# Reading an interface residue by residue: a minibinder against a cyanobacterial glyoxalase

The target is a glyoxalase from Cyanophyceae; the sequence shown may be one domain of it.

Target sequence: MQYAHALVTIAAVNFENLVNFYTKLLEQNPANLIPNVYAEFQLAGLRLGIFKPKQIHESEFNISANSPLSLCLEVSNLELAIAHLAFLGYPPPGEITTASHGREIYAYDPNGNRLILHQSHN

Starting design, an 85-residue minibinder: MLTLEEVLKKLKKRLKKLVDDDKIKFAEYSKKGGKPVKALVVTISVKDEEDRKLAERIREKIRNFKKEAGKKSKVPIVFIVEKEN

This is the structural model for those sequences.
Amino acid sequence: MQYAHALVTIAAVNFENLVNFYTKLLEQNPANLIPNVYAEFQLAGLRLGIFKPKQIHESEFNISANSPLSLCLEVSNLELAIAHLAFLGYPPPGEITTASHGREIYAYDPNGNRLILHQSHN
Amino acid sequence: MLTLEEVLKKLKKRLKKLVDDDKIKFAEYSKKGGKPVKALVVTISVKDEEDRKLAERIREKIRNFKKEAGKKSKVPIVFIVEKEN
């Protein structure tokens, strides 16, 4: 299979709400914004797209509580990243734990998509 | 209205009576690189069930502190638990 590039996409029926969350979380405007259609964020080493699904396809993108996919963000200060999420109204519900190379916590966007906030020991 | 520095000093005095200094940490959250501070951050380390009971007591003290401050201070207080292993 040949392909030109890859990105990760999130479907959002509540398109504007989810795009606003990531705009505030990342402190960046989306790079490619078509209102109520598509938005794209340029993360370090990853493109993240958010799209509004057509109404006939909405059931295809129902959120699962146990999705194995997560967006992992390497943060410089884990406690301040948690405070940022709490200030946005989405405090991580769990506790900081030790991971193999640092500390981490699970967080969730307004639609329940998992974020993993990780701070390396270095 | 109390300043954030005054709130932090009062909060530290109330909470440090309950826990050893190595189990509790305080930080200030603000905009990138900036003042003003947007929130106070309290982190408690828990290793065992006694630490967890203490963390719940601290959580309640923070709730009561916010109620007593009422409309005199609108500084958010973020409470974080770190599990030790």

Every structure and outcome below was computed, taken from a model's own scoring of the interface and not measured at the bench, so whether any of these designs really binds is unknown.

## Strands 1 and 2 against the target's helix

The first round made the substitution Y29F, in the binder's strand 1. The variant was predicted to bind much worse than the starting design, which therefore stayed the reference. Y29 had packed against the target's A83, H84 and F87 and formed a hydrogen bond to H84. F29 still met A83 and H84, and added L80, but lost F87 and the hydrogen bond. Phenylalanine has no hydroxyl group to offer H84, which probably accounts for part of the loss.

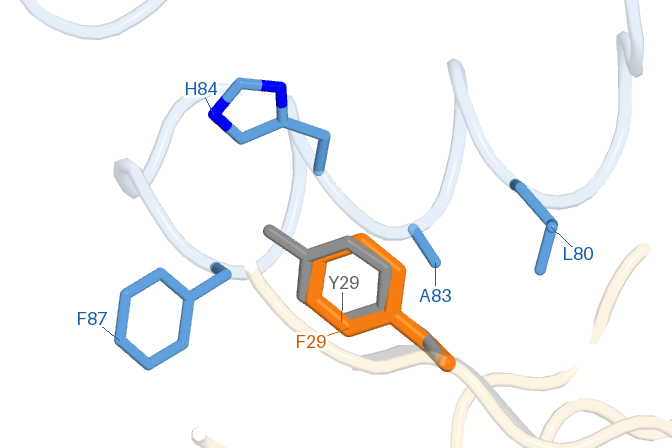
Close-up of Y29F, with the old side chain in gray, the new one in orange and the target's L80, A83, H84 and F87 in blue. Here and below, any dashes link polar atoms that lie close in one sampled model; the text goes by what most predictions agree on, which may be fewer bonds.

The second round tried T43N, in strand 2. The modelled interaction got weaker, though not drastically, and the reference was kept. T43 had made only marginal contact with the target's E79, whereas N43 formed a hydrogen bond to it. On paper that is a gain, so the contacts do not explain the result. A new hydrogen bond is no guarantee of a better predicted interface.

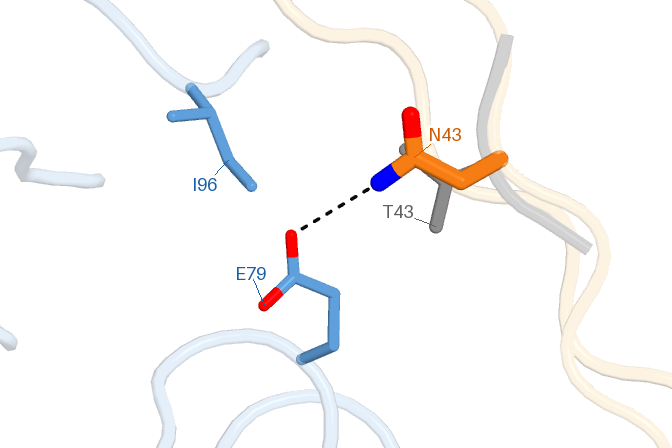
Close-up of T43N, with the target's E79 and I96.

## Strand 3, with strand 1 and helix 2

Next came a pair, Y29S in strand 1 and E82M in strand 3. Together they were predicted to bind much worse, and neither was carried forward. In the reference, E82 packed on the target's I96 and formed a salt bridge with R103, despite sitting near the like-charged E79. The model could not place the variant with confidence, so its new contacts cannot be read. Serine is small and methionine uncharged, so either change may have hurt; the pair does not say which.

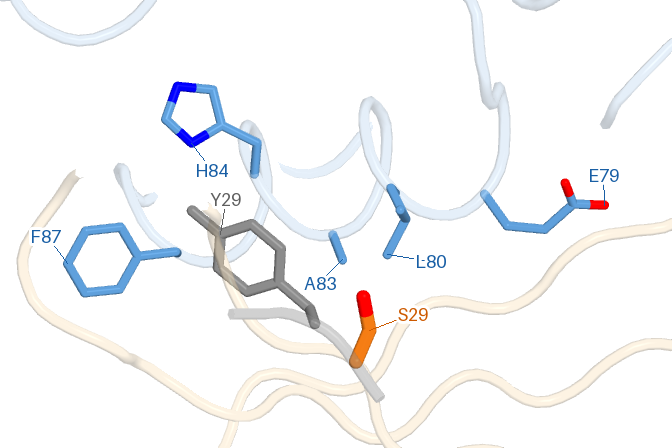
Close-up of Y29S, with the target's E79, L80, A83, H84 and F87.

Position 29 was then changed alone, by Y29M. The modelled interaction became far weaker, and Y29 stayed in the reference. M29 packed on the target's E79 and L80, but the contacts with A83, H84 and F87 were gone, along with the hydrogen bond. Methionine is hydrophobic but not aromatic, and it seems a poor stand-in for tyrosine here.

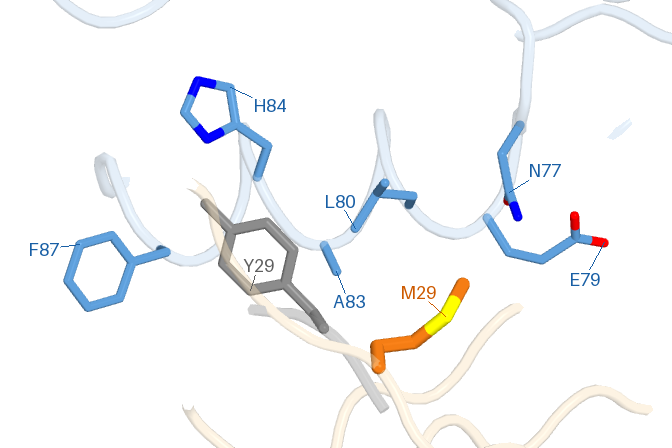
Close-up of Y29M, with the target's N77, E79, L80, A83, H84 and F87.

The following round substituted K83I, near the end of strand 3. It too was predicted to bind much worse, leaving the reference unchanged. K83 had contributed through its backbone, which hydrogen-bonded with the backbone of the target's I96. With I83 the whole pose shifted, that pairing disappeared, and Y29 lost its contact with F87. Isoleucine also has a backbone that could pair, so the contacts show what was lost but not why.

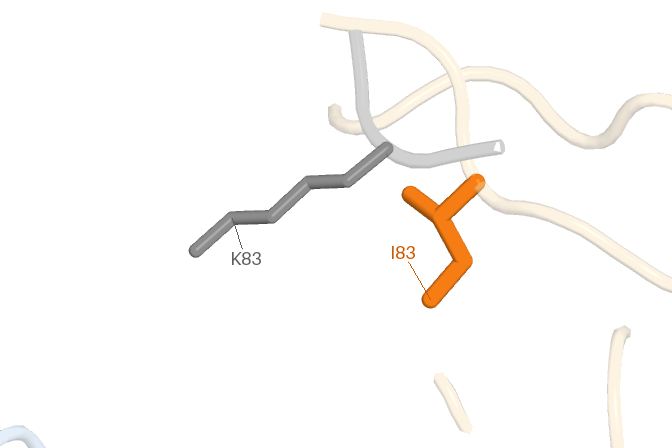
Close-up of K83I, with the old binder laid onto the new pose and no target residue near enough to be drawn.

E82Y tested the neighboring position by itself. The prediction was again much worse, and E82 was retained. No reliable pose emerged for Y82, so only the old contacts can guide us: packing on the target's I96 and the salt bridge with R103. Tyrosine is normally uncharged and cannot replace that salt bridge, a likely reason for the drop.

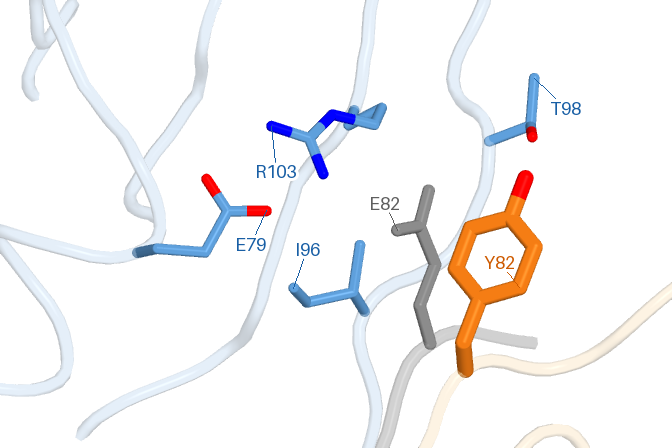
Close-up of E82Y, with the target's E79, I96, T98 and R103.

Another pair followed, Y29R in strand 1 with R52E in helix 2. The variant was predicted to bind far worse, and both substitutions were dropped. R52 had formed a salt bridge with the target's E95. Reversing its charge would set glutamate against glutamate, while R29 would replace an aromatic ring with a charged chain. Either could be to blame, and the variant had no trustworthy pose to help decide.

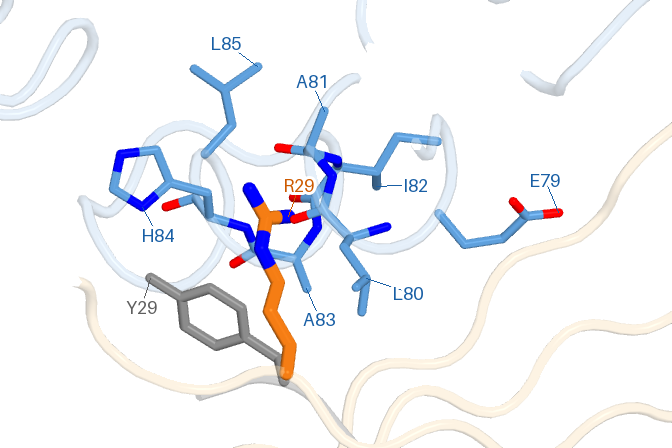
Close-up of Y29R, with the variant laid onto the earlier design's pose and the target's E79 to L85 drawn.

R52H and E82F were then made together. The modelled interaction weakened greatly, so the reference still held R52 and E82. Both original residues had paired with charged target residues, R52 with E95 and E82 with R103. Phenylalanine cannot form a salt bridge, and histidine is a weaker candidate than arginine. The variant's pose was too uncertain to read, and the two effects cannot be separated.

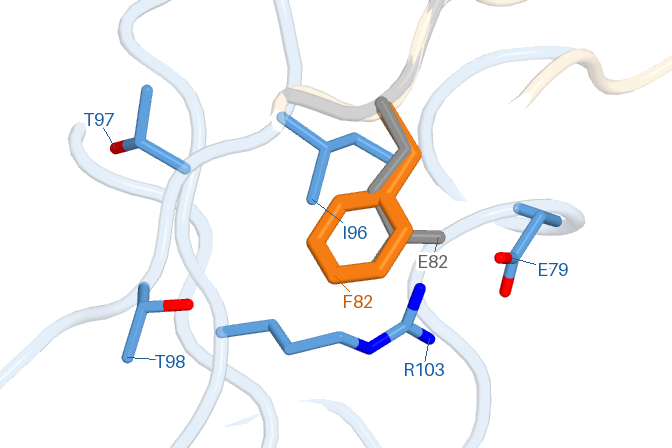
Close-up of E82F, with the target's E79, I96, T97, T98 and R103.

## Positions 29 and 80

Y29W returned to strand 1 with a larger aromatic. It was predicted to bind about as well as the reference, which stayed as it was. W29 packed on the target's L80, A83, H84 and F87, keeping all the packing partners of Y29 and adding L80, though without the hydrogen bond to H84. The broad ring system may have made up for the missing bond.

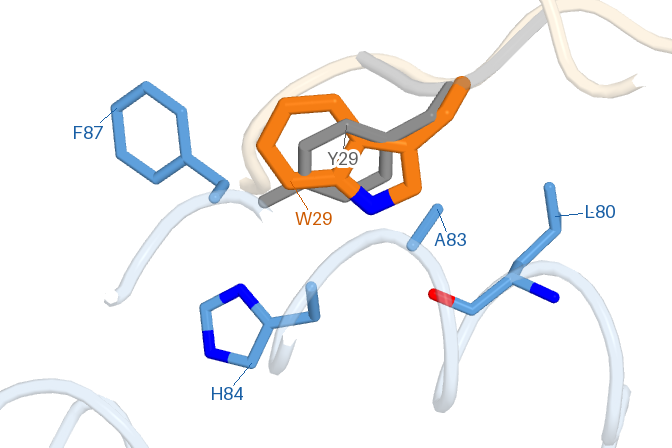
Close-up of Y29W, with the target's L80, A83, H84 and F87.

In strand 3, I80W came next. The variant was predicted to bind much worse and was not kept. I80 had packed on the target's E79, I82 and I96, a largely hydrophobic setting. Tryptophan is hydrophobic too, so its bulk is the likelier problem, although no confident placement was available to confirm a poor fit.

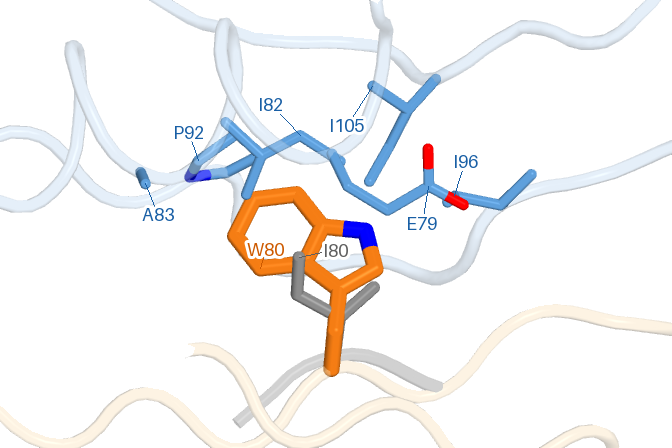
Close-up of I80W, with the variant laid onto the earlier design's pose and the target's E79, I82, A83, P92, I96 and I105 drawn.

I80A went the other way in size. It also came out far weaker in the model, and I80 remained. The same three target residues were at stake, and once more the pose was unreliable. Alanine has much less hydrophobic surface than isoleucine, which probably left I82 and I96 poorly covered.

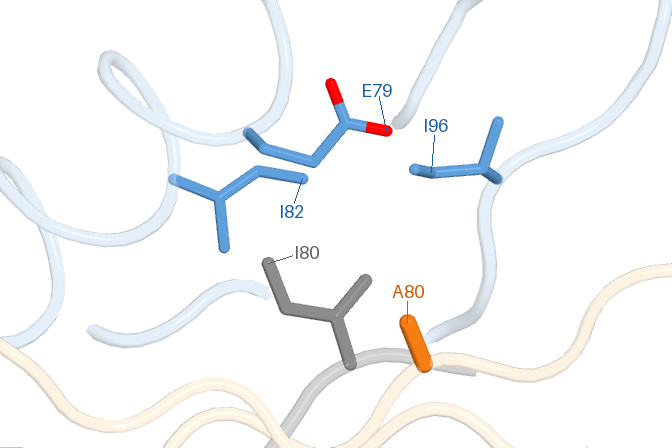
Close-up of I80A, with the target's E79, I82 and I96.

## Position 76, then the start of strand 1

P76L changed a strand 3 residue that had no steady contact with the target. This variant was predicted to bind better, and it became the new reference. L76 packed on the target's A86 and F87, while the binder's V41 gained contacts with E79 and A83. There were costs: Y29 no longer met F87, V78 left A83, and I80 left E79. A flexible hydrophobic side chain beside A86 and F87 probably outweighed them.

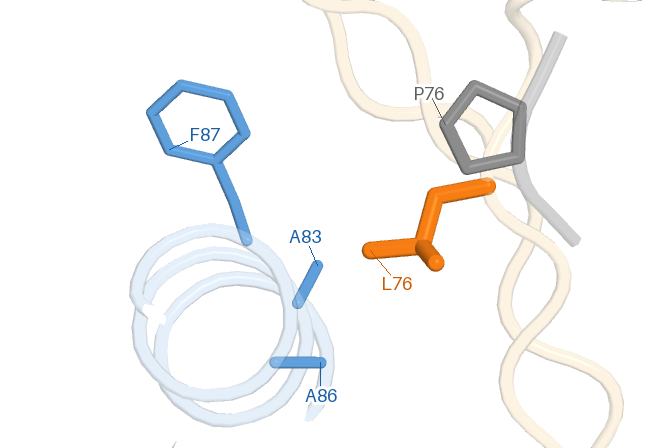
Close-up of P76L, with the target's A83, A86 and F87.

With L76 in place, A27Y and Y29F were introduced together in strand 1. The modelled interaction got stronger again, and both joined L76 in the reference. Residue 27 packed on the target's E79 before and after, with tyrosine offering a larger surface than alanine. F29 packed on E79, L80 and A83, giving up H84 and its hydrogen bond. Y29F had fared badly alone in the original design, so its effect seems to depend on its surroundings. Whether Y27, L76 or both made the difference was not isolated.

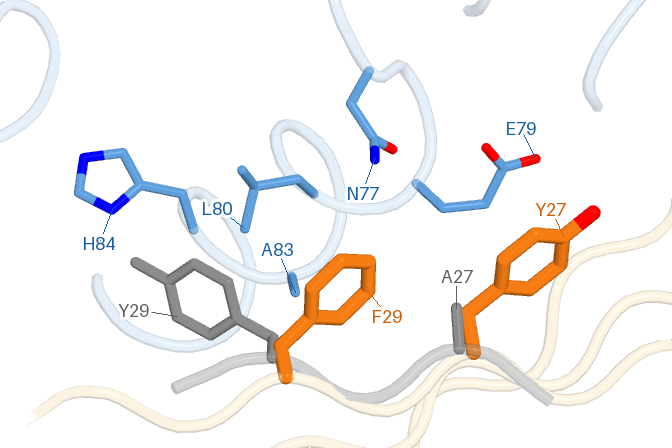
Close-up of Y29F and A27Y, with the target's N77, E79, L80, A83 and H84.

## Helix 2 and strand 2

I62V was a small trim in helix 2, at a position without steady target contact. The prediction was essentially unchanged, and I62 stayed in the reference. V62 did not reach the target either. Elsewhere, E82 gained packing on the target's T98, and the backbone of K83 gained a hydrogen bond to T98, yet these additions brought no clear benefit.

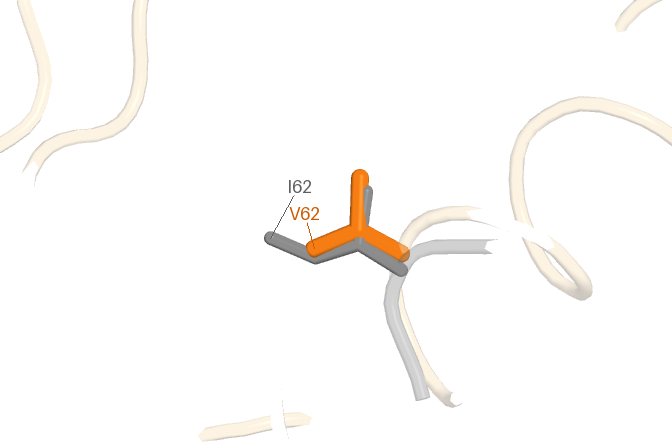
Close-up of I62V, with no target residue near enough to be drawn.

V37Y enlarged a strand 2 residue. It was predicted to bind far worse, and the reference kept V37, which packed on the target's F87. An aromatic might look like a natural partner for phenylalanine, but tyrosine is much bulkier than valine and perhaps did not fit. With no dependable pose, that remains a guess.

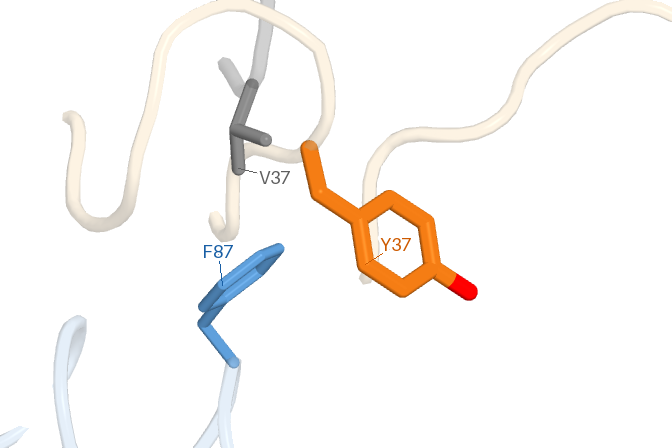
Close-up of V37Y, with the variant laid onto the earlier design's pose and the target's F87 drawn.

## Strands 1 and 2 again, position 80 and helix 2

F29W revisited position 29 in the updated design. The two were predicted to bind about equally well, so F29 was retained. W29 packed on the target's L80, A83, H84 and F87, where F29 had met E79, L80 and A83. K38 also gained F87 while V37 lost it. These exchanges seem to have balanced out between two large aromatics.

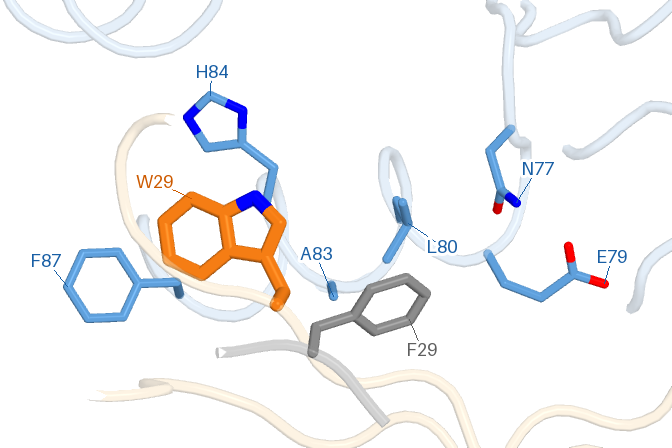
Close-up of F29W, with the target's N77, E79, L80, A83, H84 and F87.

K31L in strand 1 and V37Q in strand 2 were combined next. The variant was predicted to bind much worse, and neither substitution was kept. K31 had no steady target contact, while V37 packed on the target's F87. Glutamine is polar and would suit that hydrophobic neighbor less well, but K31L may have contributed, and the pose was unresolved.

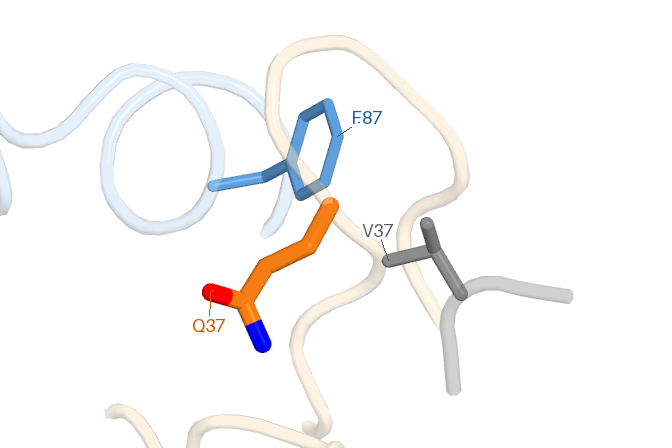
Close-up of V37Q, with the variant laid onto the earlier design's pose and the target's F87 drawn.

K31L appeared again, now with I80V. The modelled interaction was far weaker, leaving K31 and I80 in the reference. I80 now packed on the target's I82, I96 and I105. Valine is only slightly smaller than isoleucine, so lost packing might explain some of the drop, but K31L clouds the comparison and no firm pose was found.

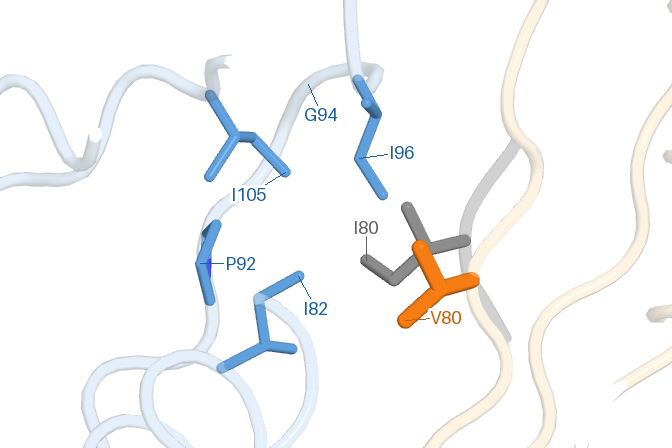
Close-up of I80V, with the variant laid onto the earlier design's pose and the target's I82, P92, G94, I96 and I105 drawn.

K31L was also paired with E56K, in helix 2. This combination was predicted to bind much worse, and the reference stood. Neither K31 nor E56 had a steady contact with the target, so the contacts do not explain the result. Both substitutions alter charge, which could matter to the binder itself, but that is speculation.

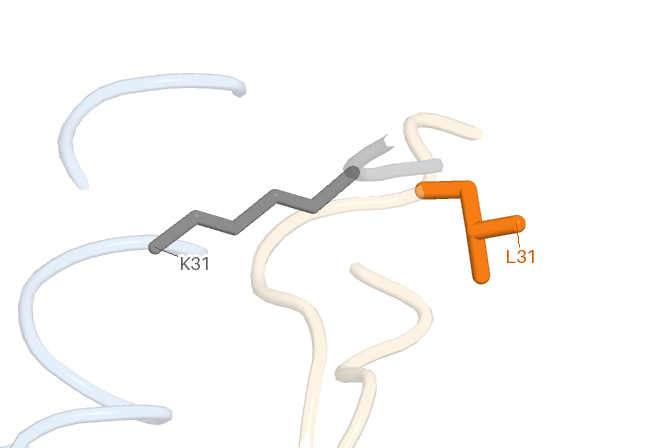
Close-up of K31L, with the variant laid onto the earlier design's pose and no target residue near enough to be drawn.

The overall best was therefore the design carrying A27Y, Y29F and P76L, predicted to bind better than the starting design.

Final design: MLTLEEVLKKLKKRLKKLVDDDKIKFYEFSKKGGKPVKALVVTISVKDEEDRKLAERIREKIRNFKKEAGKKSKVLIVFIVEKEN

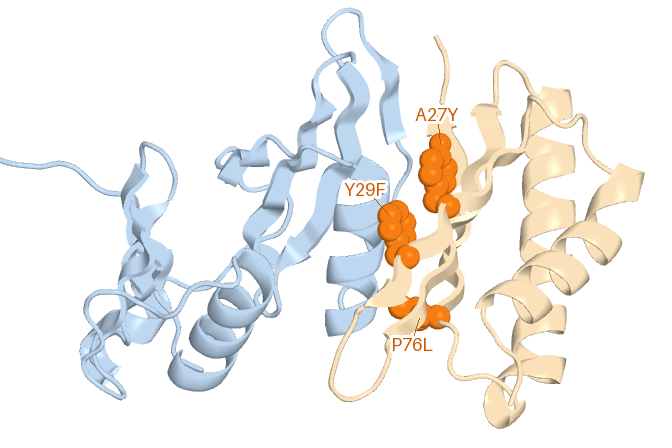
The whole final complex, with the target in pale blue, the binder in pale orange and the side chains that differ from the start as orange spheres.

## What this target wants from a binder

The predictions favor a hydrophobic face against the target's helix, from E79 to F87. At position 29 they favor a large aromatic: tryptophan matched the reference twice, whereas phenylalanine did well only alongside Y27 and L76. Methionine failed alone; serine and arginine failed in pairs. Leucine at 76 has the clearest support, since it was tested alone. Y27 is promising but was never separated from F29. Valine suits position 37 better than tyrosine, while the case against glutamine is clouded by K31L.

Against the target's strands, I80 appears to need a mid-sized hydrophobic side chain, as both tryptophan and alanine failed alone. E82 is best left acidic to pair with R103, and K83 is best left alone, its backbone pairing with I96. R52 pairs with E95, but its importance was never tested by itself.

Some cautions remain. Avoid assuming that an added hydrogen bond helps, as T43N shows. Position 62 tolerated a small trim, but distance from the target does not make a residue free to change: K31L was present in three poor combinations, though never tested alone.